Interviewer: What surface of the target does this binder cover?

Designer: A largely hydrophobic patch with charged edges on the bacterial UPF0235 protein EDD80_10818, formed by two helical stretches, neighbouring strand residues and the C-terminal tail. Every structure and every effect on binding here comes from computation, not experiment.

Interviewer: The target sequence is: MIQPHAEGVILFLHIQPGASTTEVAGLYGDSLKIRVHAPPVDGKANKALLDFLTKLFDVPRSRVQLLKGETGRKKSVLIRGISLPAAKAVLPEK

The binder, a nanobody, starts as: EVQLVESGGGVVQPGGSLRLSCVASRIDYKLSVMAWYRQTPGNQRDWLATILRNGITLYADSVKGRFTVSRDNAKNTVYLQMNSLRPEDTALYYCRDREYDYWGQGTLVTVSS

Predicted structure:
């Protein structure tokens, strides 16, 4: 779900687009499941996801970067400037 | 040192509702990233819900749709609204400040006829 990185942490996500609201939906295997209120077209879901992650982790948008999965439901995202313990505090448990 | 204080526990019938509250023992302490847990004898504490300073909420699958966590930052209080209670919800309920790792002593909820 989450790994340390030299600049912060990497999240491993499973995305469900087309939802009525953007929210953390729990765990899905080794990934954090996120429902995204956006159509699954042309990066709109990616933008909504990254905007939501800035609020979830309370970091500036410039510190949130999609690393992998631009066109798929499995994504990895780098969050810069946050420690692993601080990032874990805002995630679901188990 | 900060102590969290839960209240609102009690005995209710199946299908009933309760609202738990969590406050800090010191009025100058601001609640941060707050979470609710429950524990039955002989088991580890189970995470139920988290609420962030900005009001974003997360729920365990076992309580989603039945429990709602909320906060009133003006009163420095976090709540857990529990609806459609079942006998298996019987437990000691704790609040926790996840940023500073403070715990309360718990409030008992008993769901029985």
């Amino acid at each position: 779900m989450i790994q340390p990185h030299a600049e912060g942490v990497i999240l491993f996500l499973h995305i469900q687009p087309g939802a009525s609201t953007t929210e953390v939906a729990g765990l899905y295997g080794d990934s954090l499941k996120i429902r995204v209120h956006a159509p699954p077209v042309d990066g709109k879901a990616n933008k909504a996801l990254l905007d939501f992650l800035t609020k979830l982790f309370d970091v500036p948008r410039s510190r949130v970067q999609l690393l992998k999965g631009e066109t798929g439901r499995k994504k990895s995202v780098l969050i810069r400037g946050i420690s692993l313990p601080a990032a874990k505090a805002v995630l679901p448990e188990k | 040192e900060v102590q969290l204080v839960e209240s609102g526990g009690g005995v209710v019938q199946p299908g009933g509702s309760l609202r738990l509250s969590c406050v800090a023992s010191r009025i100058d302490y601001k609640l941060s990233v707050m979470a609710w847990y429950r524990q039955t004898p002989g088991n580890q504490r189970d995470w139920l819900a988290t609420i962030l300073r900005n009001g974003i909420t997360l729920y365990a699958d076992s309580v989603k749709g039945r429990f709602t966590v909320s906060r009133d930052n003006a009163k420095n209080t976090v709540y857990l609204q529990m609806n459609s209670l079942r006998p298996e919800d019987t437990a000691l309920y704790y609040c926790r400040d996840r940023e500073y790792d403070y715990w309360g002593q718990g409030t008992l909820v008993t769901v029985s006829s």

Numbering is sequential along each chain, with no antibody scheme. What touches what?

Designer: The binder's CDR2 meets target Val24, Lys55, Leu56 and Val90 to Pro92. Its CDR3 arginines and framework Tyr37 and Trp47 surround target Glu93, while its Asp46 pairs with target Lys94. Each mutant is compared with the parent sequence, meaning the best design so far.

Interviewer: Binder Ile56, in CDR2, rests against target Lys55 and Leu56. Any binding benefit from p.Ile56Met?

Designer: No predicted benefit, no harm. Methionine keeps both contacts and also reaches target Phe52, so either hydrophobic side chain seems to serve. The parent sequence stays.

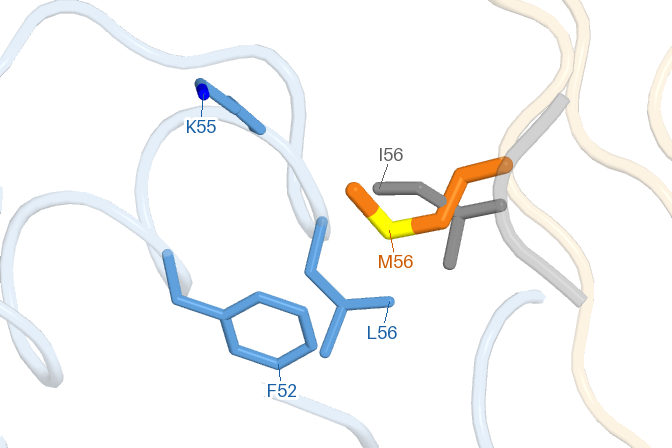
The p.Ile56Met site, with the old side chain gray, the new one orange, and target Phe52, Lys55 and Leu56 blue. The close-ups each come from a single predicted structure, whose polar contacts are dashed; only those that persist from model to model count as bonds in the text.

Interviewer: Besides Ile56, the binder has Leu52 touching target Leu56 and Val90, and Arg96 salt-bridged to target Glu93. After p.Leu52Phe/p.Ile56Gly/p.Arg96Lys, does it bind more or less avidly?

Designer: Far less avidly, by prediction, with no reliable bound arrangement. Glycine removes a packing side chain and phenylalanine may crowd its neighbours, but no single replacement can be blamed.

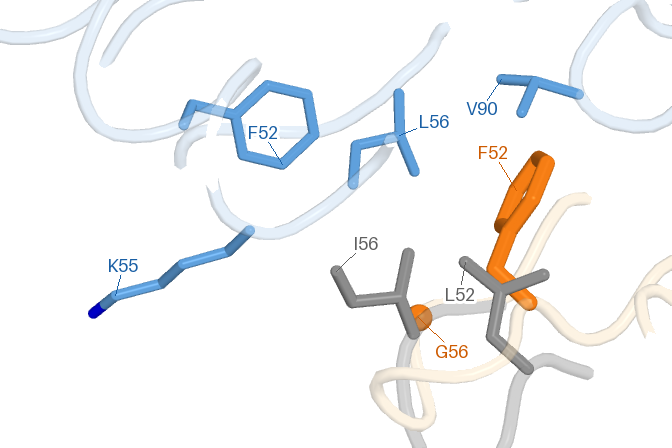
The p.Leu52Phe/p.Ile56Gly sites with target Phe52, Lys55, Leu56 and Val90.

Interviewer: Take binder Arg96 alone, that CDR3 partner of target Glu93. Is p.Arg96Tyr an upgrade?

Designer: No, a large predicted downgrade, and the binder's placement becomes uncertain. Neutral tyrosine cannot form a salt bridge, which suggests that the positive charge matters here.

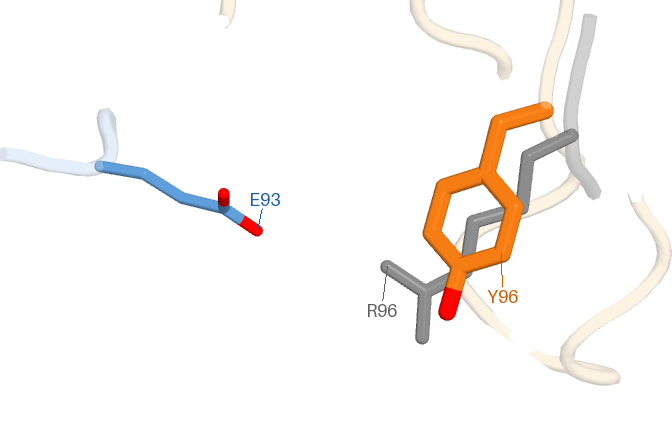
The p.Arg96Tyr site with target Glu93.

Interviewer: Binder Val33, in CDR1, grazes target Ala89. Binder Asn54, in CDR2, hydrogen-bonds to the backbone of target Lys55, a residue binder Ile56 also touches. What happens with p.Val33Glu/p.Asn54Glu/p.Ile56Met?

Designer: Predicted binding deteriorates sharply, leaving no dependable complex. The methionine is harmless alone, so suspicion falls on one or both glutamates, whose charges would be costly to bury.

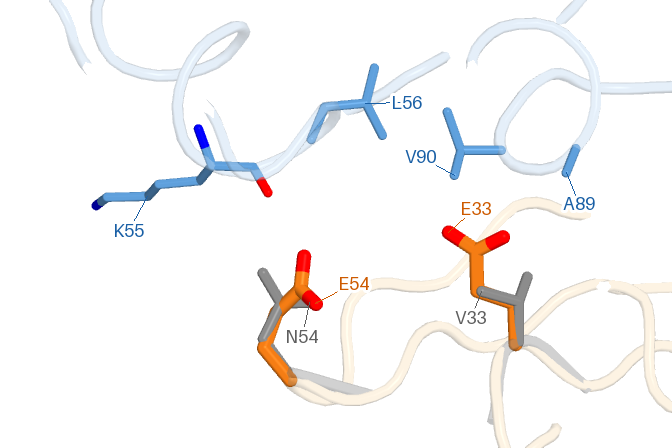
The p.Val33Glu/p.Asn54Glu sites, overlaid on the parent's pose, with target Lys55, Leu56, Ala89 and Val90.

Interviewer: Binder Leu58 lies against target Val24, Leu91 and Pro92, extending the CDR2 patch that includes Leu52. Binder Arg98, in CDR3, bridges to target Glu93 and hydrogen-bonds to the target backbone at Lys88, Ala89 and Leu91. Is p.Leu52Phe/p.Leu58Val/p.Arg98Lys likely to hurt?

Designer: Yes, it is predicted to hurt badly. No trustworthy pose emerges, and with three contact residues reshaped together, their effects cannot be separated.

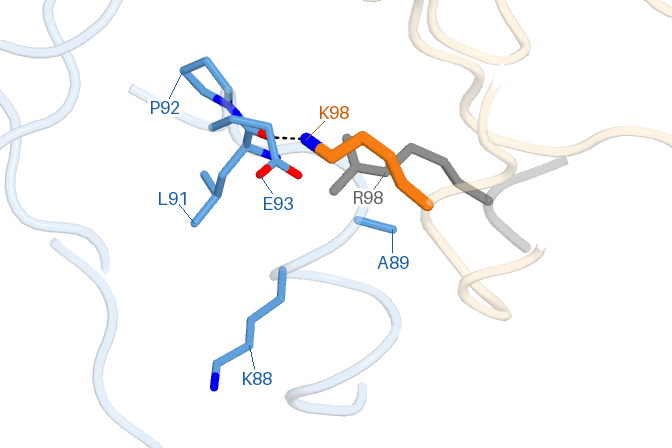
The p.Arg98Lys site with target Lys88, Ala89, Leu91, Pro92 and Glu93.

Interviewer: Binder Val33, Ile56 and Leu58 face target Ala89, Leu56 and Leu91 respectively. Does p.Val33Gly/p.Ile56Asp/p.Leu58Phe impair binding?

Designer: Yes, modelled binding is severely impaired, and the binder finds no clear seat. Lost packing, a charge beside a hydrophobic surface and an oversized ring are all possible causes.

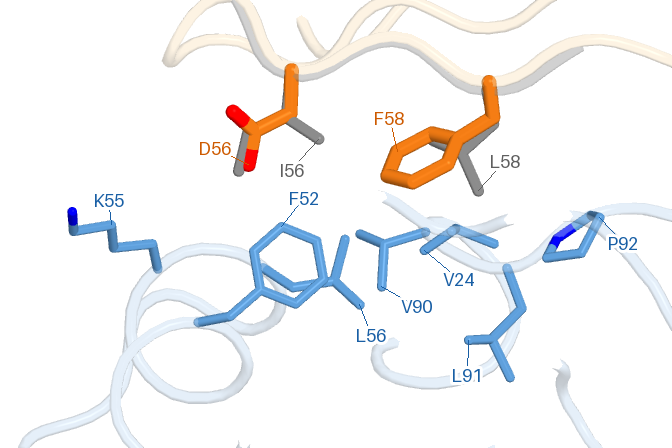
The p.Ile56Asp/p.Leu58Phe sites, overlaid on the parent's pose, with target residues including Val24, Lys55, Leu56 and Leu91.

Interviewer: Back to binder Asn54 and its bond to the backbone of target Lys55. Any benefit from p.Asn54Trp?

Designer: None. It's a major predicted liability, with no credible pose to inspect. The bulky indole probably cannot stand in for a small amide at this backbone contact.

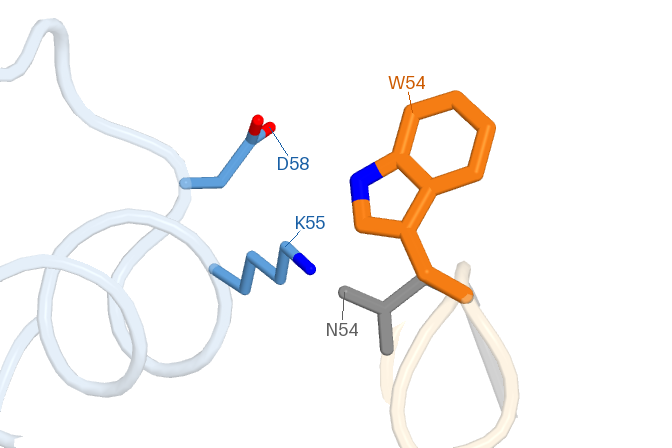
The p.Asn54Trp site with target Lys55 and Asp58.

Interviewer: And after p.Asn54Gln, at the same contact, does the binder hold on more or less avidly?

Designer: Apparently neither; computed binding looks unchanged. Glutamine makes the same bond to target Lys55, so a longer amide seems acceptable. The parent sequence keeps asparagine.

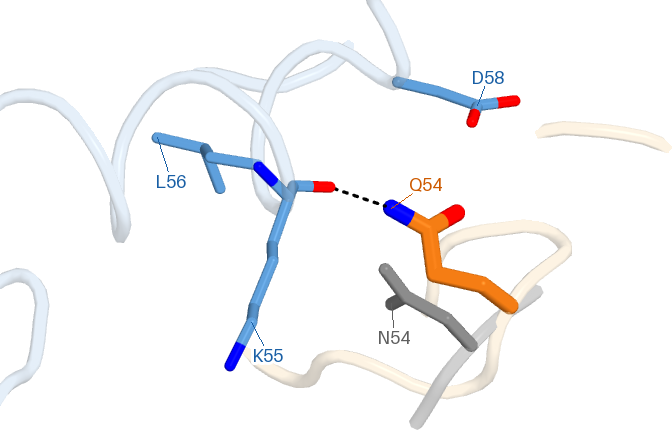
The p.Asn54Gln site with target Lys55, Leu56 and Asp58.

Interviewer: Binder Leu58 sits among target Val24, Leu91 and Pro92. Is p.Leu58Trp an upgrade?

Designer: No, a predicted downgrade, and the bound geometry is uncertain. Tryptophan is hydrophobic too, but its broad, rigid rings may not fit that space.

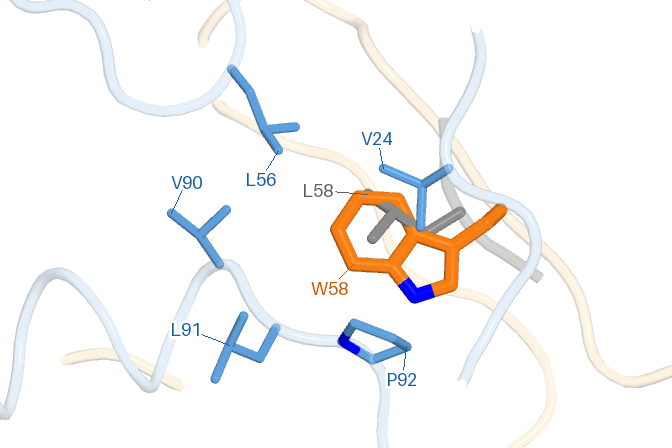
The p.Leu58Trp site with target Val24, Leu56, Val90, Leu91 and Pro92.

Interviewer: What happens when p.Asn54Pro replaces the binder's amide that bonds to target Lys55?

Designer: Binding is expected to deteriorate greatly, with no settled pose. Proline has no hydrogen-bond donor and restricts the backbone, so it may both remove the bond and distort the CDR2 turn.

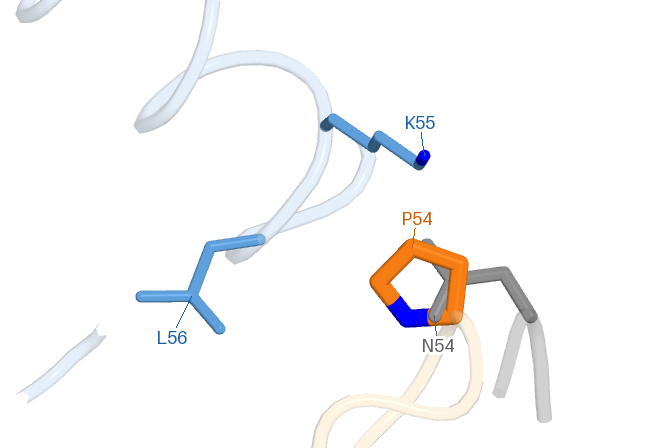
The p.Asn54Pro site with target Lys55 and Leu56.

Interviewer: Binder Arg98 holds target Glu93 and the backbone at Lys88, Ala89 and Leu91. Is p.Arg98Lys alone likely to hurt?

Designer: No, it is predicted to help, and it enters the parent sequence. Lysine keeps the salt bridge, plus the packing and hydrogen bond at target Ala89, but loses the other backbone bonds. The contacts don't explain the gain; perhaps the slimmer cation fits more easily. The earlier triple mutant containing it presumably suffers from its other replacements, or from the combination.

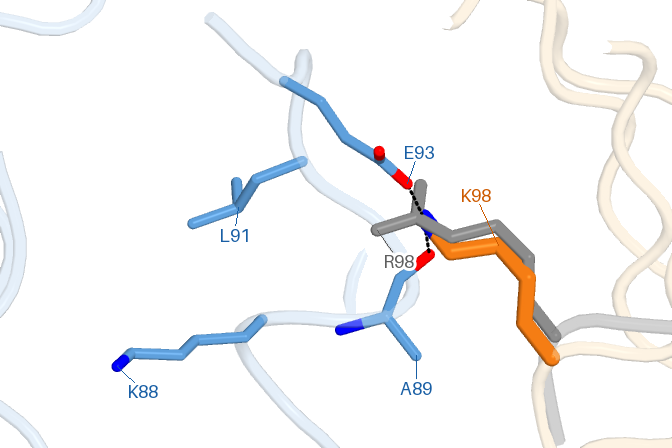
The p.Arg98Lys site with target Lys88, Ala89, Leu91 and Glu93.

Interviewer: Does p.Leu58Met, where the binder's leucine meets target Val24, Leu91 and Pro92, impair binding?

Designer: No, it improves predicted binding and joins Lys98 in the parent sequence. Methionine retains those contacts and adds target Val90. Its flexible, unbranched chain probably follows this surface more closely than leucine or tryptophan can.

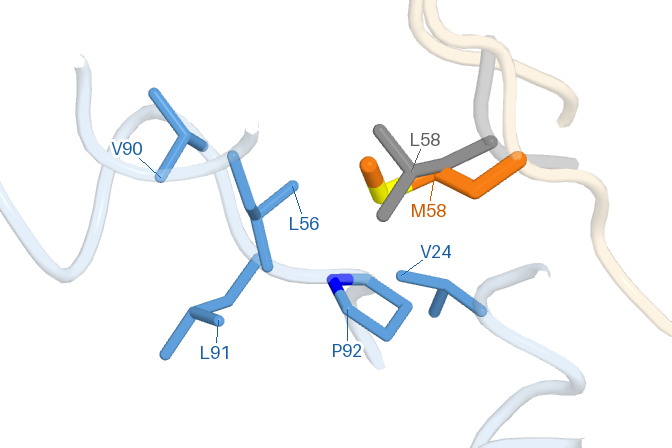
The p.Leu58Met site with target Val24, Leu56, Val90, Leu91 and Pro92.

Interviewer: Binder Asp28, in CDR1, has no lasting contact with the target. Any benefit from p.Asp28Ile?

Designer: Neither benefit nor harm is predicted. Isoleucine doesn't engage the target either, which may be why losing the charge matters so little. The parent sequence is unchanged.

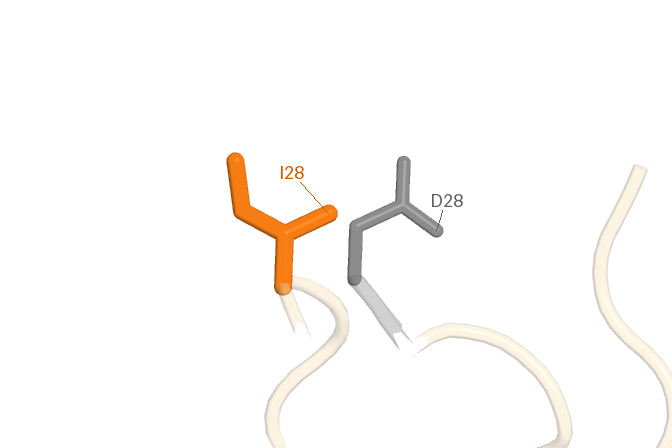
The p.Asp28Ile site, with no target residue close enough to draw.

Interviewer: Binder Val33 now brushes target Ala89 and Val90. After p.Val33Ala, is binding more or less avid?

Designer: Much less avid, according to the prediction. Alanine only skims target Ala89 and no longer reaches Val90. Such light contacts hardly explain so large a loss; valine may also brace the neighbouring binder loops.

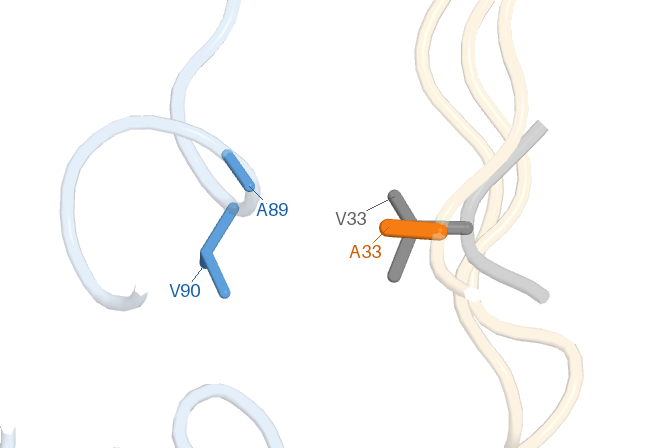
The p.Val33Ala site with target Ala89 and Val90.

Interviewer: Is p.Val33Ser, at that same lightly touching valine, an upgrade?

Designer: No, a steep computed downgrade. Serine makes no persistent target contact, binder Met58 loses target Leu91, and binder Lys98 loses its salt bridge to Glu93. A small polar residue here seems to loosen both the hydrophobic and the charged parts of the interface.

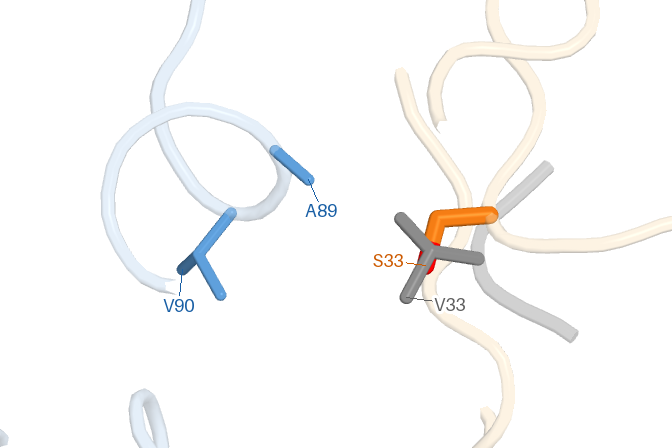
The p.Val33Ser site with target Ala89 and Val90.

Interviewer: Binder Tyr100, in CDR3, has no regular partner on the target. What happens with p.Tyr100Arg?

Designer: Predicted binding stays level, so tyrosine remains. Arginine finds no partner either, suggesting that extra positive charge in CDR3 does little unless it reaches the target.

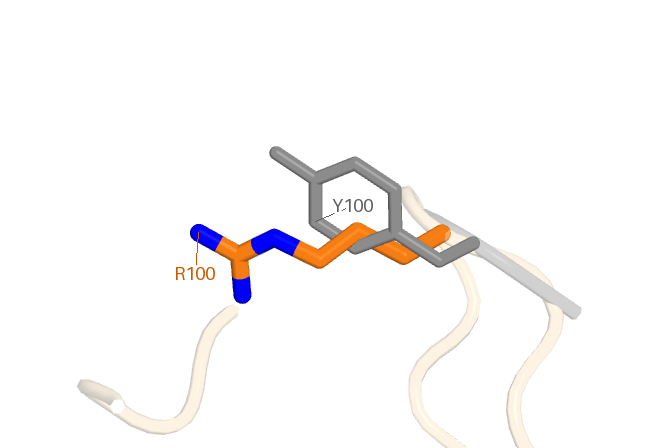
The p.Tyr100Arg site, with no target residue within drawing range.

Interviewer: Binder Lys98 pairs with target Glu93, and both touches and hydrogen-bonds to Ala89. Is p.Lys98Thr likely to hurt?

Designer: Yes, heavy damage is predicted, and the binder can no longer be placed reliably. Threonine is short and neutral, whereas lysine and arginine both offer the reach and charge this position appears to need.

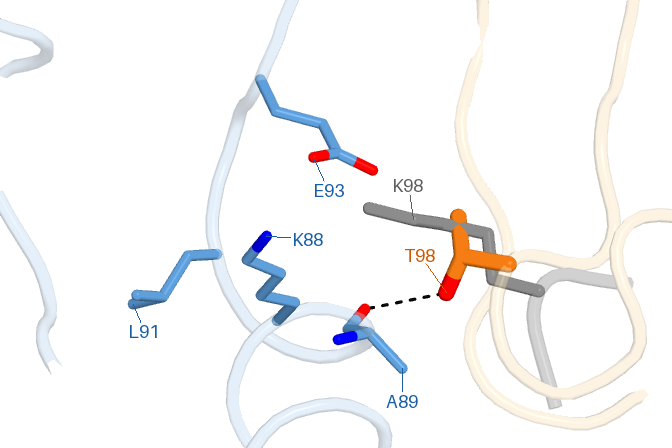
The p.Lys98Thr site with target Lys88, Ala89, Leu91 and Glu93.

Interviewer: In the binder's CDR1, Asp28, Tyr29 and Ser32 all lack stable target contacts. Does p.Asp28Ile/p.Tyr29Phe/p.Ser32Asn impair binding?

Designer: No, modelled binding improves, and all three enter the parent sequence. None of the new residues consistently touches the target, so direct contacts offer no explanation. The loop may settle differently, since binder Val33 now sits more firmly against the target. Alone, p.Asp28Ile is neutral, which points to the other replacements or the combination.

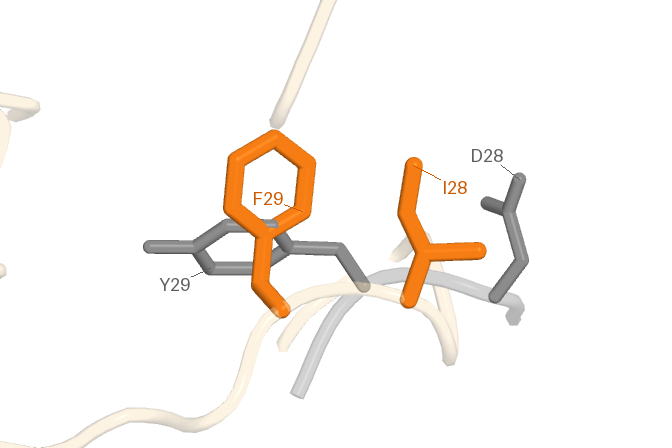
The p.Asp28Ile/p.Tyr29Phe sites, with the old binder overlaid on the new pose and no target residue close enough to draw.

Interviewer: With binder Val33 now nestled against target Ala89 and Val90, is there any benefit from p.Val33Ala in this background?

Designer: None. It's again a serious predicted liability. Alanine keeps only target Ala89. Binder Lys98 gains a backbone bond to target Leu91, but binder Leu52 loses target Leu56, and binder Met58 loses target Val90 and Leu91. That strengthens the inference that valine supports the surrounding packing.

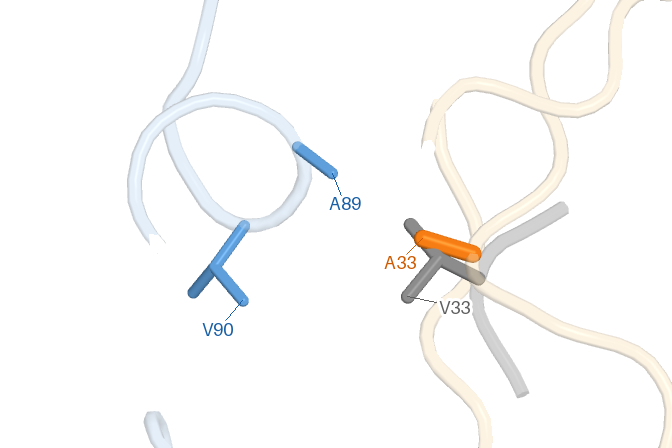
The p.Val33Ala site in the updated parent sequence, with target Ala89 and Val90.

Interviewer: Which design comes out best overall?

Designer: The one carrying p.Asp28Ile/p.Tyr29Phe/p.Ser32Asn/p.Leu58Met/p.Arg98Lys. It is predicted to bind far better than the starting design, with a confidently modelled interface. Its sequence is: EVQLVESGGGVVQPGGSLRLSCVASRIIFKLNVMAWYRQTPGNQRDWLATILRNGITMYADSVKGRFTVSRDNAKNTVYLQMNSLRPEDTALYYCRDKEYDYWGQGTLVTVSS

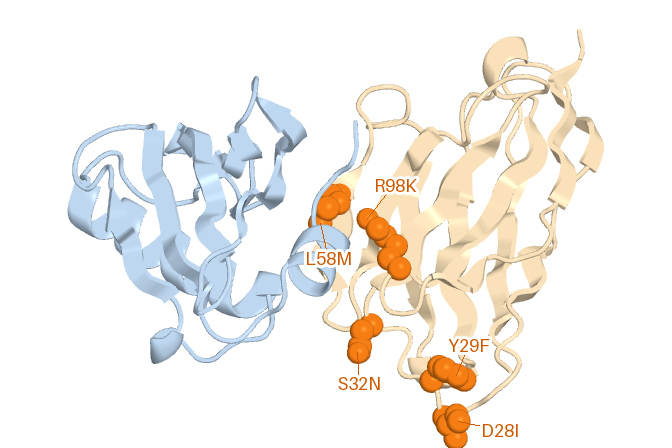
The whole final complex, with the target pale blue, the binder pale orange and side chains that differ from the start as orange spheres.

Interviewer: So what does this target want from a binder?

Designer: The predictions favor two things together. One is a set of partners around target Glu93: long, positive side chains at binder positions 96 and 98, with arginine at the first and preferably lysine at the second, backed by a hydrogen bond from binder Tyr37 and packing from Trp47.

The other is a surface of medium-sized hydrophobic residues over target Val24, Leu56 and Ala89 to Pro92. On the binder, that means Val33, Leu52, Met58, and isoleucine or methionine at 56. At its edge, asparagine or glutamine at binder position 54 bonds to the backbone of target Lys55. Binder Ile28, Phe29 and Asn32 are favored as a group, apparently indirectly.

The predictions argue against shrinking binder Val33, however modest its contacts look, and against tryptophan at 54 or 58, proline at 54, or giving up the positive charge at 96 or 98.